User: A tyrosine on one helix of this target, a GNAT family N-acetyltransferase, meets both a helix and a loop of a 94-residue minibinder. How do the two proteins fit together?

Target: MNYKIDNINKSEYKEVADVWEASVRATHHFLKEEDIAYFKPLILNTYLDAVELKCIKINHKIVGFLGVAEENLEMLFIHPEYRGKKVGKALLEYSIDKLNVDKVDVNEQNEQAVGFYQHFGFKTINRSELDATGKPYPILHMQLNNTL

Starting binder: RELSPSERRYLRRERAMRVRLVIIQARRERAEGEPGVFAPLSPEQRERLYDRVEAGMTPDDADEILAEFADIFRIIRENHPDFHAFSLLAGGAQ

A model of the two together, with the target as the first chain:
């Protein structure tokens, strides 16, 4: 089954932020309720405007979305009720094929995301001990390539 | 310690995103008339930032902007450390 990749209008940003929230509650156990409450308004009002957005809809509802900036995959979130249905695969493949994504920078501690990107052929080409703000959250710099 | 080409690319991109987020936030807070992320700034600092955004602040000049507004970015980091933690939100694939 091939999913249709849709655009996201600003009128849909509330729905997108709800999908983000549902996804992180199910997968990012290190985020406290306070963190989610802090980030959700920023997602809605600021972060979604900083990236190019695409989504997949089922029954007229957004079930997953991606955000890309400068050939880097910045966001990829799937509603937990639609996990295991290849929604993330379809979004990732679209980002590579149509949005020229070949890089993602992912927290080393986010083992699920690291495994997902590895499964699709991304390889760690370098590691930063500190994130860009200087905090001790190691970042894996992953790139899609065929060379060993 | 010397940074790898990948680390330099990551940091350059992150600095550009920092500026991009500030531009978007400044336009929103000015339009709404209520301070949020920029509440810890003095009114003079907020006006200096807003004026530069209106004049054409761009992420392409990130190194220059970050130097010019180092006081403001320091205050943001101190009061809203998670505002620039954009990379911690990426990569939530299932």

Expert: That tyrosine is target Y47, touched by L21 in the binder's first helix and by F83 and F86 in its C-terminal loop. The same binder helix reaches the target's acidic E70, E74 and D105, and the loop around target A132. All structures here are modeled, and every verdict on binding is a prediction drawn from them, not a measurement.

User: Does the variant with D to I at position 82 and F to K at position 86 hold the target more tightly?

Expert: Seemingly not; its predicted grip stays similar. Binder D82 lies against target Y38 and F39, near the like charge of D35, whereas I82 touches target T46 and hydrogen-bonds to Y47 through the backbone. Binder K86 trades the phenylalanine's contacts with target Y47, E74 and M75 for a salt bridge to E74. Gains and losses may cancel, and the start remains the working design.

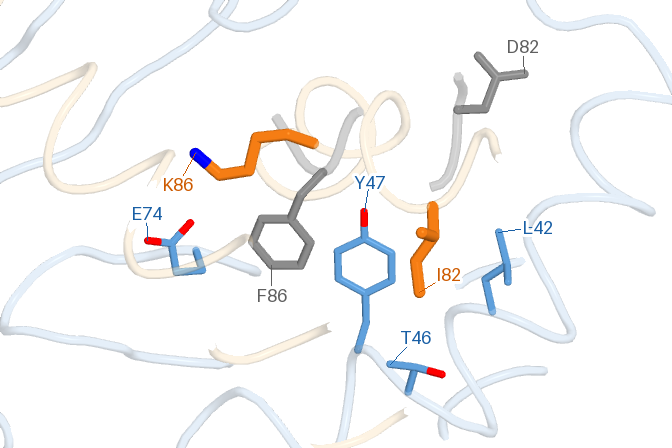
D to I at position 82 and F to K at position 86 near target T46, Y47 and E74, with old side chains gray, new ones orange and target residues blue. Each close-up shows one of several predicted models, with close polar atoms joined by dashes; the text counts only contacts that most of the models share.

User: Do R to I at position 13 and L to V at position 89 push affinity up or down?

Expert: Far down, by prediction. Binder R13 forms salt bridges with target E74 and D105, and binder L89 rests on target F39. The variant cannot be placed reliably, so its contacts are unknown. Removing a positive charge from an acidic patch is a plausible cause, though neither substitution is tested alone.

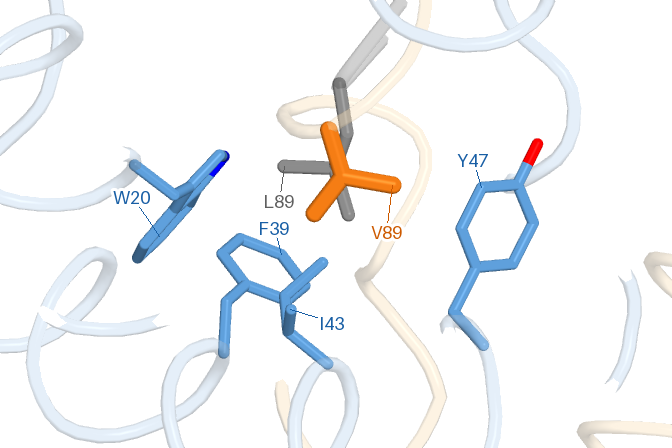
L to V at position 89, with target W20, F39, I43 and Y47.

User: Do Q to V at position 25 and H to E at position 80 improve recognition of the target?

Expert: No, predicted recognition worsens greatly. Binder Q25 hydrogen-bonds to target T46, which a valine side chain cannot do, while binder H80 only grazes target Y38. With no trustworthy model of the new complex, the blame stays uncertain.

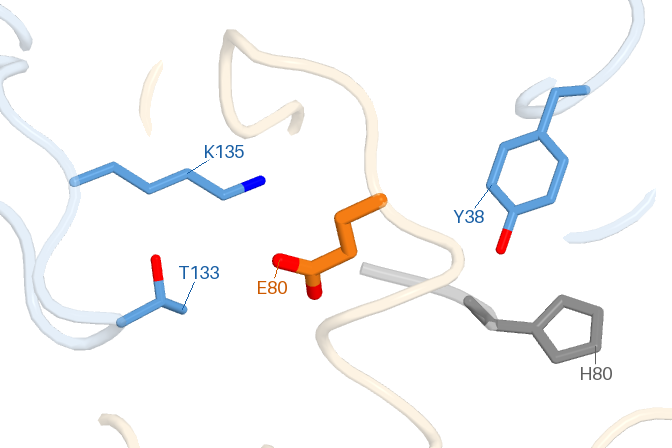
H to E at position 80, overlaid on the earlier pose beside target Y38, T133 and K135.

User: How does the variant with L to R at position 21 and I to W at position 24 stack up against the working design?

Expert: Behind it in predicted binding. Binder R21 replaces leucine's nonpolar contact with target Y47 by a hydrogen bond. Binder I24 sits against target T46, D49 and A50, but W24 lies over P41, L42, N45 and T46. The binder shifts, losing its links from R20 to target E70 and from Q25 to target T46, which suggests that this helix face accommodates the larger pair poorly.

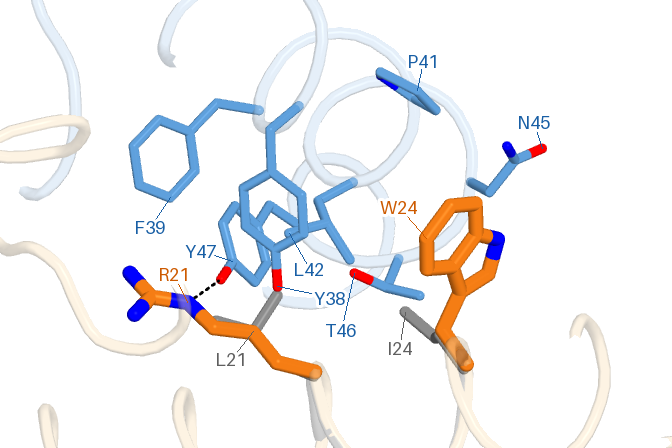
L to R at position 21 and I to W at position 24, with target L42, N45, T46 and Y47.

User: Does the binder hold on more tightly with S to A at position 6 and D to G at position 82?

Expert: Seemingly yes, as modeled, and this becomes the working design. Binder position 6 moves its contact from target N126 to I125. Binder G82 gives up target Y38 and F39 for a backbone hydrogen bond to Y47. Glycine's flexibility and the removal of an acid near target D35 may both help, although the alanine could share the credit.

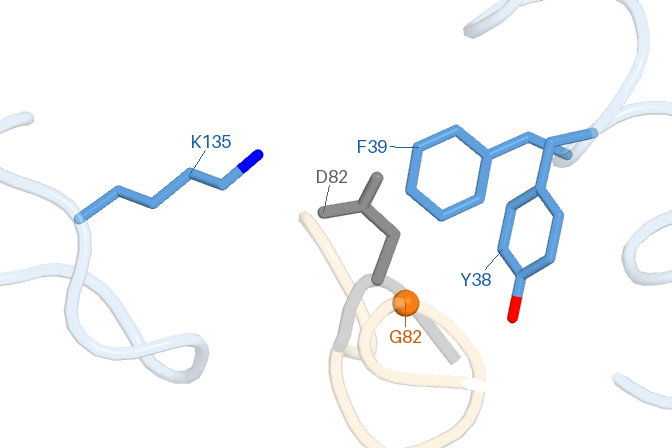
D to G at position 82, with target Y38, F39 and K135.

User: Which way do H to F at position 84 and L to K at position 89 move affinity?

Expert: Up, by prediction, and both are carried forward. Binder H84 has no stable partner, and F84 only brushes target T133. Binder L89, which in the working design's model lies against target H28 and F77, becomes a lysine paired with target E74. That salt bridge looks the likelier contributor, but the pair leaves this unresolved.

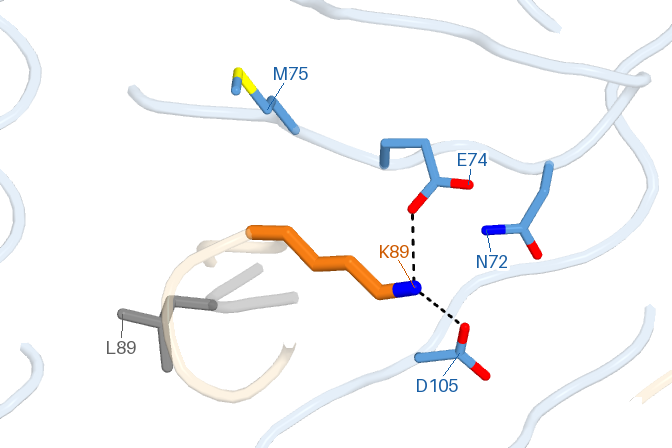
L to K at position 89, with target N72, E74, M75 and D105.

User: Is recognition better with Q to T at position 25 and A to L at position 85?

Expert: No; predicted recognition is essentially unaffected, so neither is kept. The shorter binder T25 loses the hydrogen bond to target T46, while binder L85 makes firmer contact with target T133 than alanine does. Binder E7 also gains a hydrogen bond to target S128. Either the glutamine's bond is dispensable or the gains offset it.

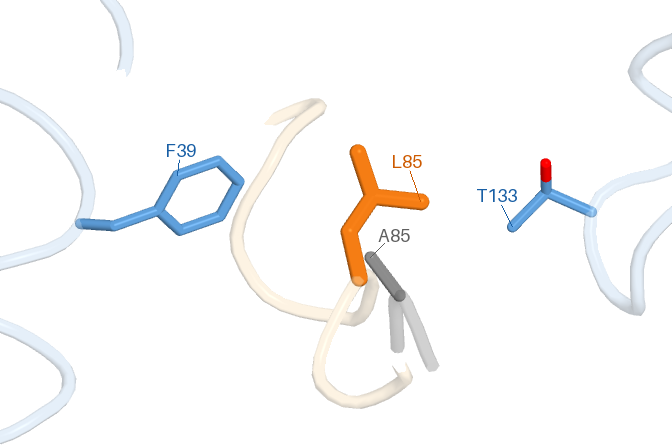
A to L at position 85, with target F39 and T133.

User: How does G to F at position 82 compare with the working design?

Expert: It falls behind in computed binding. The ring reaches target Y38 and F39, but the backbone bond to Y47 disappears, and binder F83 loses contact with target T46. This single substitution suggests that the loop's backbone fit is worth more here than added aromatic surface.

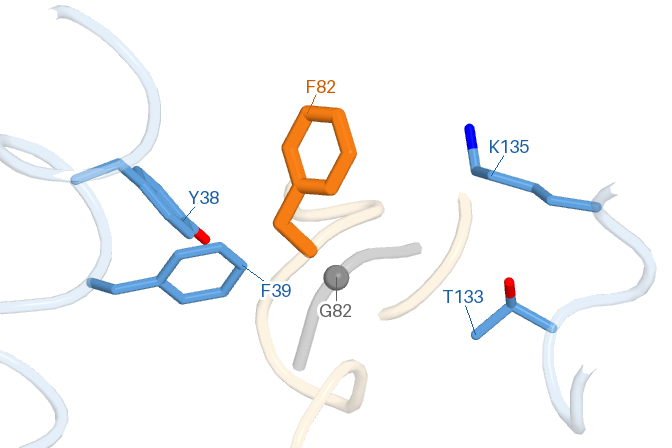
G to F at position 82, with target Y38, F39, T133 and K135.

User: Does R to D at position 9 tighten the hold?

Expert: Seemingly yes; the predicted grip strengthens, and D9 joins the working design. Binder R9, on the first helix, presses against target K103, positive beside positive. Aspartate hardly reaches that lysine, so relief of repulsion is the likely benefit. Nearby, binder R12 gains a salt bridge to target E70.

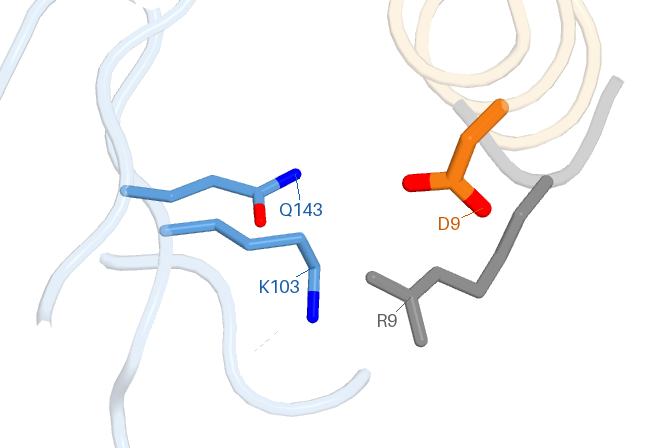
R to D at position 9, with target K103 and Q143.

User: Do A to G at position 6 and I to V at position 24 raise or lower affinity?

Expert: They are predicted to lower it. Binder V24 keeps the same target partners, T46, D49 and A50, but G6 nearly loses target I125. Hydrogen bonds from binder S4 to target N126 and from binder Y10 to the backbone of target A132 also go. Glycine may loosen the start of the helix, though the smaller valine could cost something too.

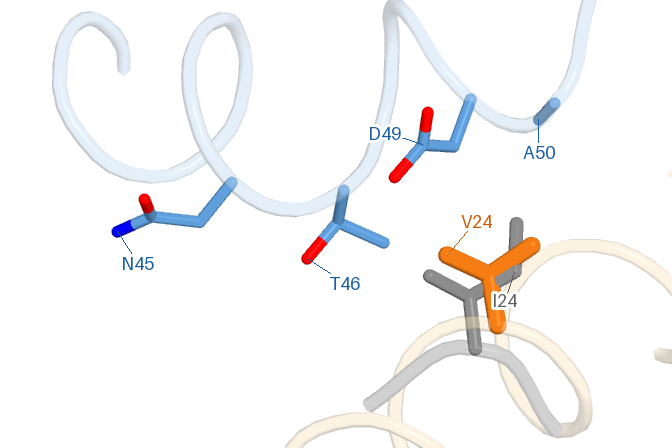
I to V at position 24, with target N45, T46, D49 and A50.

User: Do R to A at position 20 and F to Y at position 84 confer better recognition?

Expert: No, modeled recognition worsens. Binder R20 leans on target A50, while alanine finds no lasting partner. Binder Y84 skims target T133 much as phenylalanine does. Losing a long, positive side chain near target E70 may be the cost, but the tyrosine cannot be excluded.

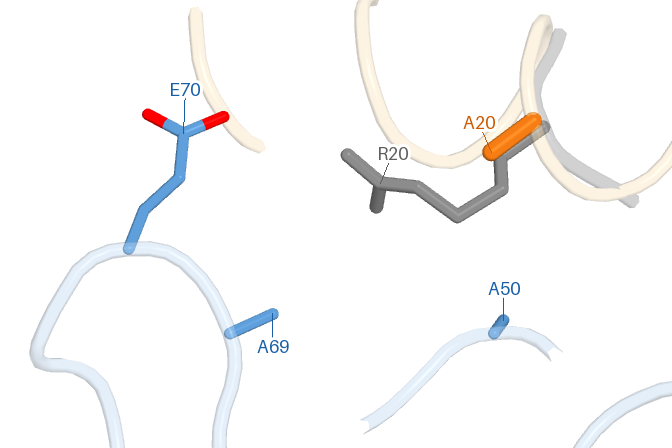
R to A at position 20, with target A50, A69 and E70.

User: Where does the variant with E to I at position 7 and R to E at position 12 stand?

Expert: Behind the working design in predicted binding. Binder I7 keeps the contact with target N126, but E12 loses arginine's salt bridge to target E70 and may be repelled by it. Binder Y10 also lets go of target A132 and I139, so the disturbance seems to spread along the helix.

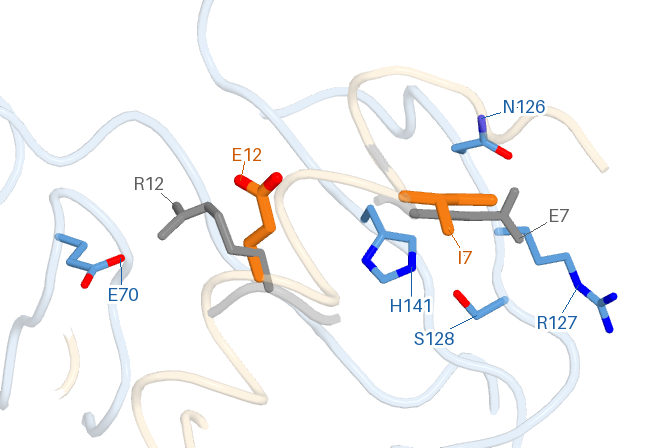
E to I at position 7 and R to E at position 12, with target E70, N126 and S128.

User: Does Q to D at position 94 give a firmer grip?

Expert: Seemingly not; the expected grip is similar, and glutamine stays. Binder Q94, the last residue, shares a backbone hydrogen bond with target G84, whereas D94 makes no persistent contact. That terminal bond appears to contribute little.

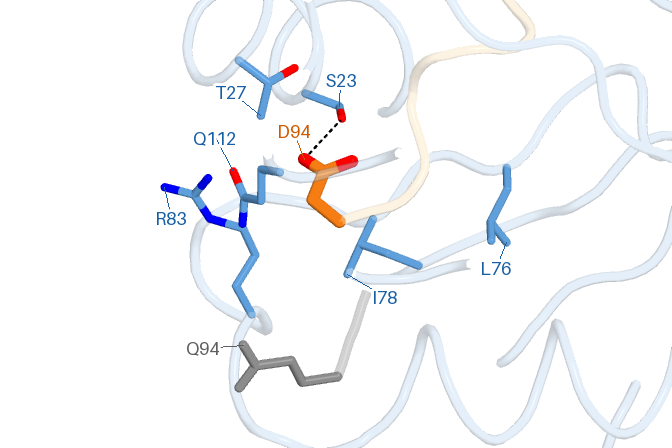
Q to D at position 94, with target L76, I78, R83 and Q112.

User: Does affinity rise or fall with R to E at position 20 and F to H at position 84?

Expert: It falls steeply in the prediction. Both positions keep their contacts, with target A50 and faintly with T133, while binder R18 loses its hydrogen bond to the backbone of target A132. That hardly explains so large a drop. Placing an acid near target D49 and E70 may add repulsion.

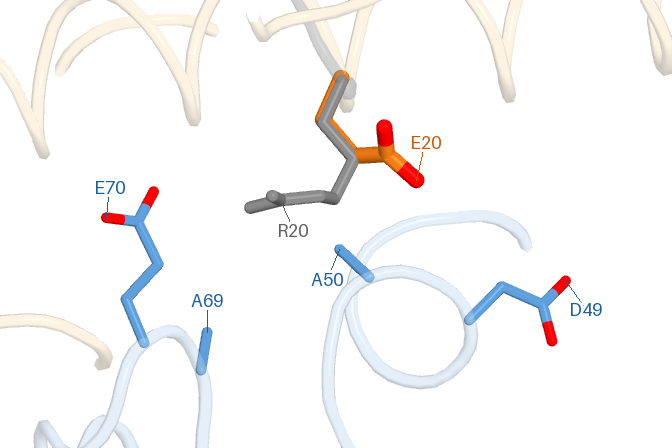
R to E at position 20, with target D49, A50, A69 and E70.

User: Do I to Y at position 23 and K to L at position 89 improve recognition?

Expert: No, computed recognition worsens. Binder position 23 has no consistent contact either way. Binder L89 settles against target W20, I43 and Y47 but gives up the salt bridge to E74. This agrees with the earlier gain on introducing lysine, although both comparisons include a second substitution.

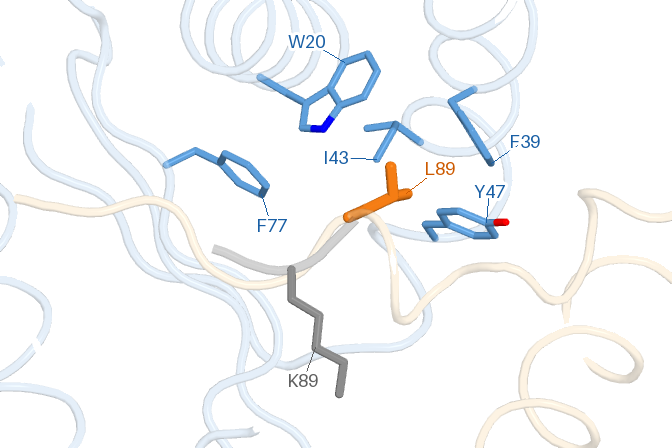
K to L at position 89, with target W20, F39, I43, Y47 and F77.

User: How does Q to F at position 94 stack up?

Expert: Roughly level in predicted binding, so the working design stands. Binder F94 exchanges the backbone bond to target G84 for one to Q112 and nestles against target L76 and F116. Meanwhile binder Y10 loses target A132 and I139. These changes may balance, or the tail's tip may simply matter little.

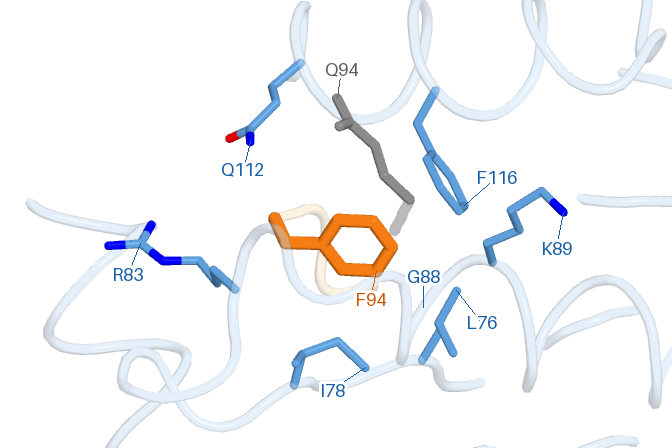
Q to F at position 94, with target L76, Q112 and F116.

User: Does the variant with R to F at position 20 and F to L at position 83 hold more tightly?

Expert: Seemingly not; its predicted grip loosens sharply. Binder F20 still touches target A50 but carries no charge. Binder F83 lies against target L42 and T46 and makes backbone hydrogen bonds to Y38 and Y47, whereas L83 only grazes all four. Binder M17 and R18 lose contacts too. The ring probably helps seat the loop, though the lost arginine may also matter.

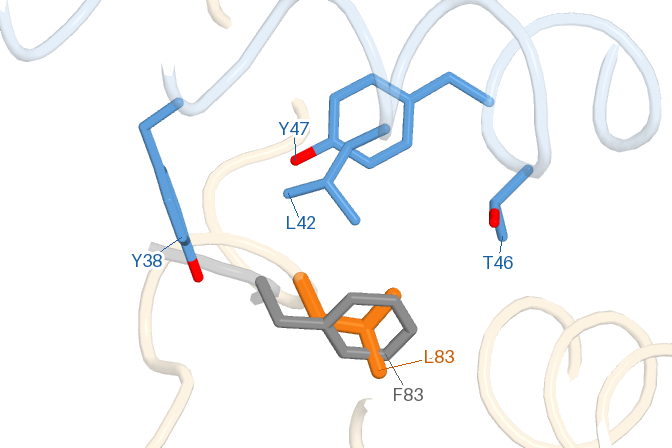
F to L at position 83, with target Y38, L42, T46 and Y47.

User: Which design ranks best overall, and what does this target want from a binder?

Expert: The best carries A6, D9, G82, F84 and K89, and is predicted to bind far better than the start.

Its sequence: RELSPAERDYLRRERAMRVRLVIIQARRERAEGEPGVFAPLSPEQRERLYDRVEAGMTPDDADEILAEFADIFRIIRENHPGFFAFSLKAGGAQ

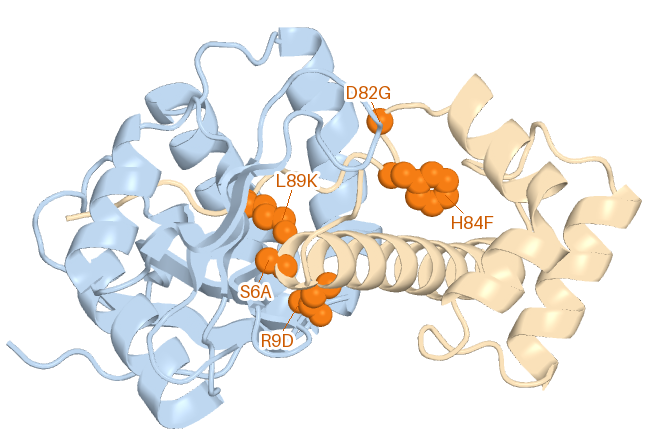
The final complex, with the target pale blue, the binder pale orange and side chains that differ from the start as orange spheres.

The predictions favor matching charge locally: positive binder residues at 12, 13 and 89 for target E70, D105 and E74, arginine at 20, and aspartate over arginine at 9, beside target K103. Along the binder helix, they favor an aromatic Y10 against target A132, alanine at 6, and medium-sized nonpolar residues at 21 and 24 against the target helix bearing Y47. In the binder loop, they favor glycine at 82 and phenylalanine at 83, whose backbones both bond to target Y47.

They disfavor an acid at binder position 12 or 20, glycine at 6, bulkier residues at 21 and 24 together, and phenylalanine at 82, while position 94 tolerates both replacements tried. The preferences at 9 and 82 rest on single substitutions; the others are inferred from paired changes and modeled contacts.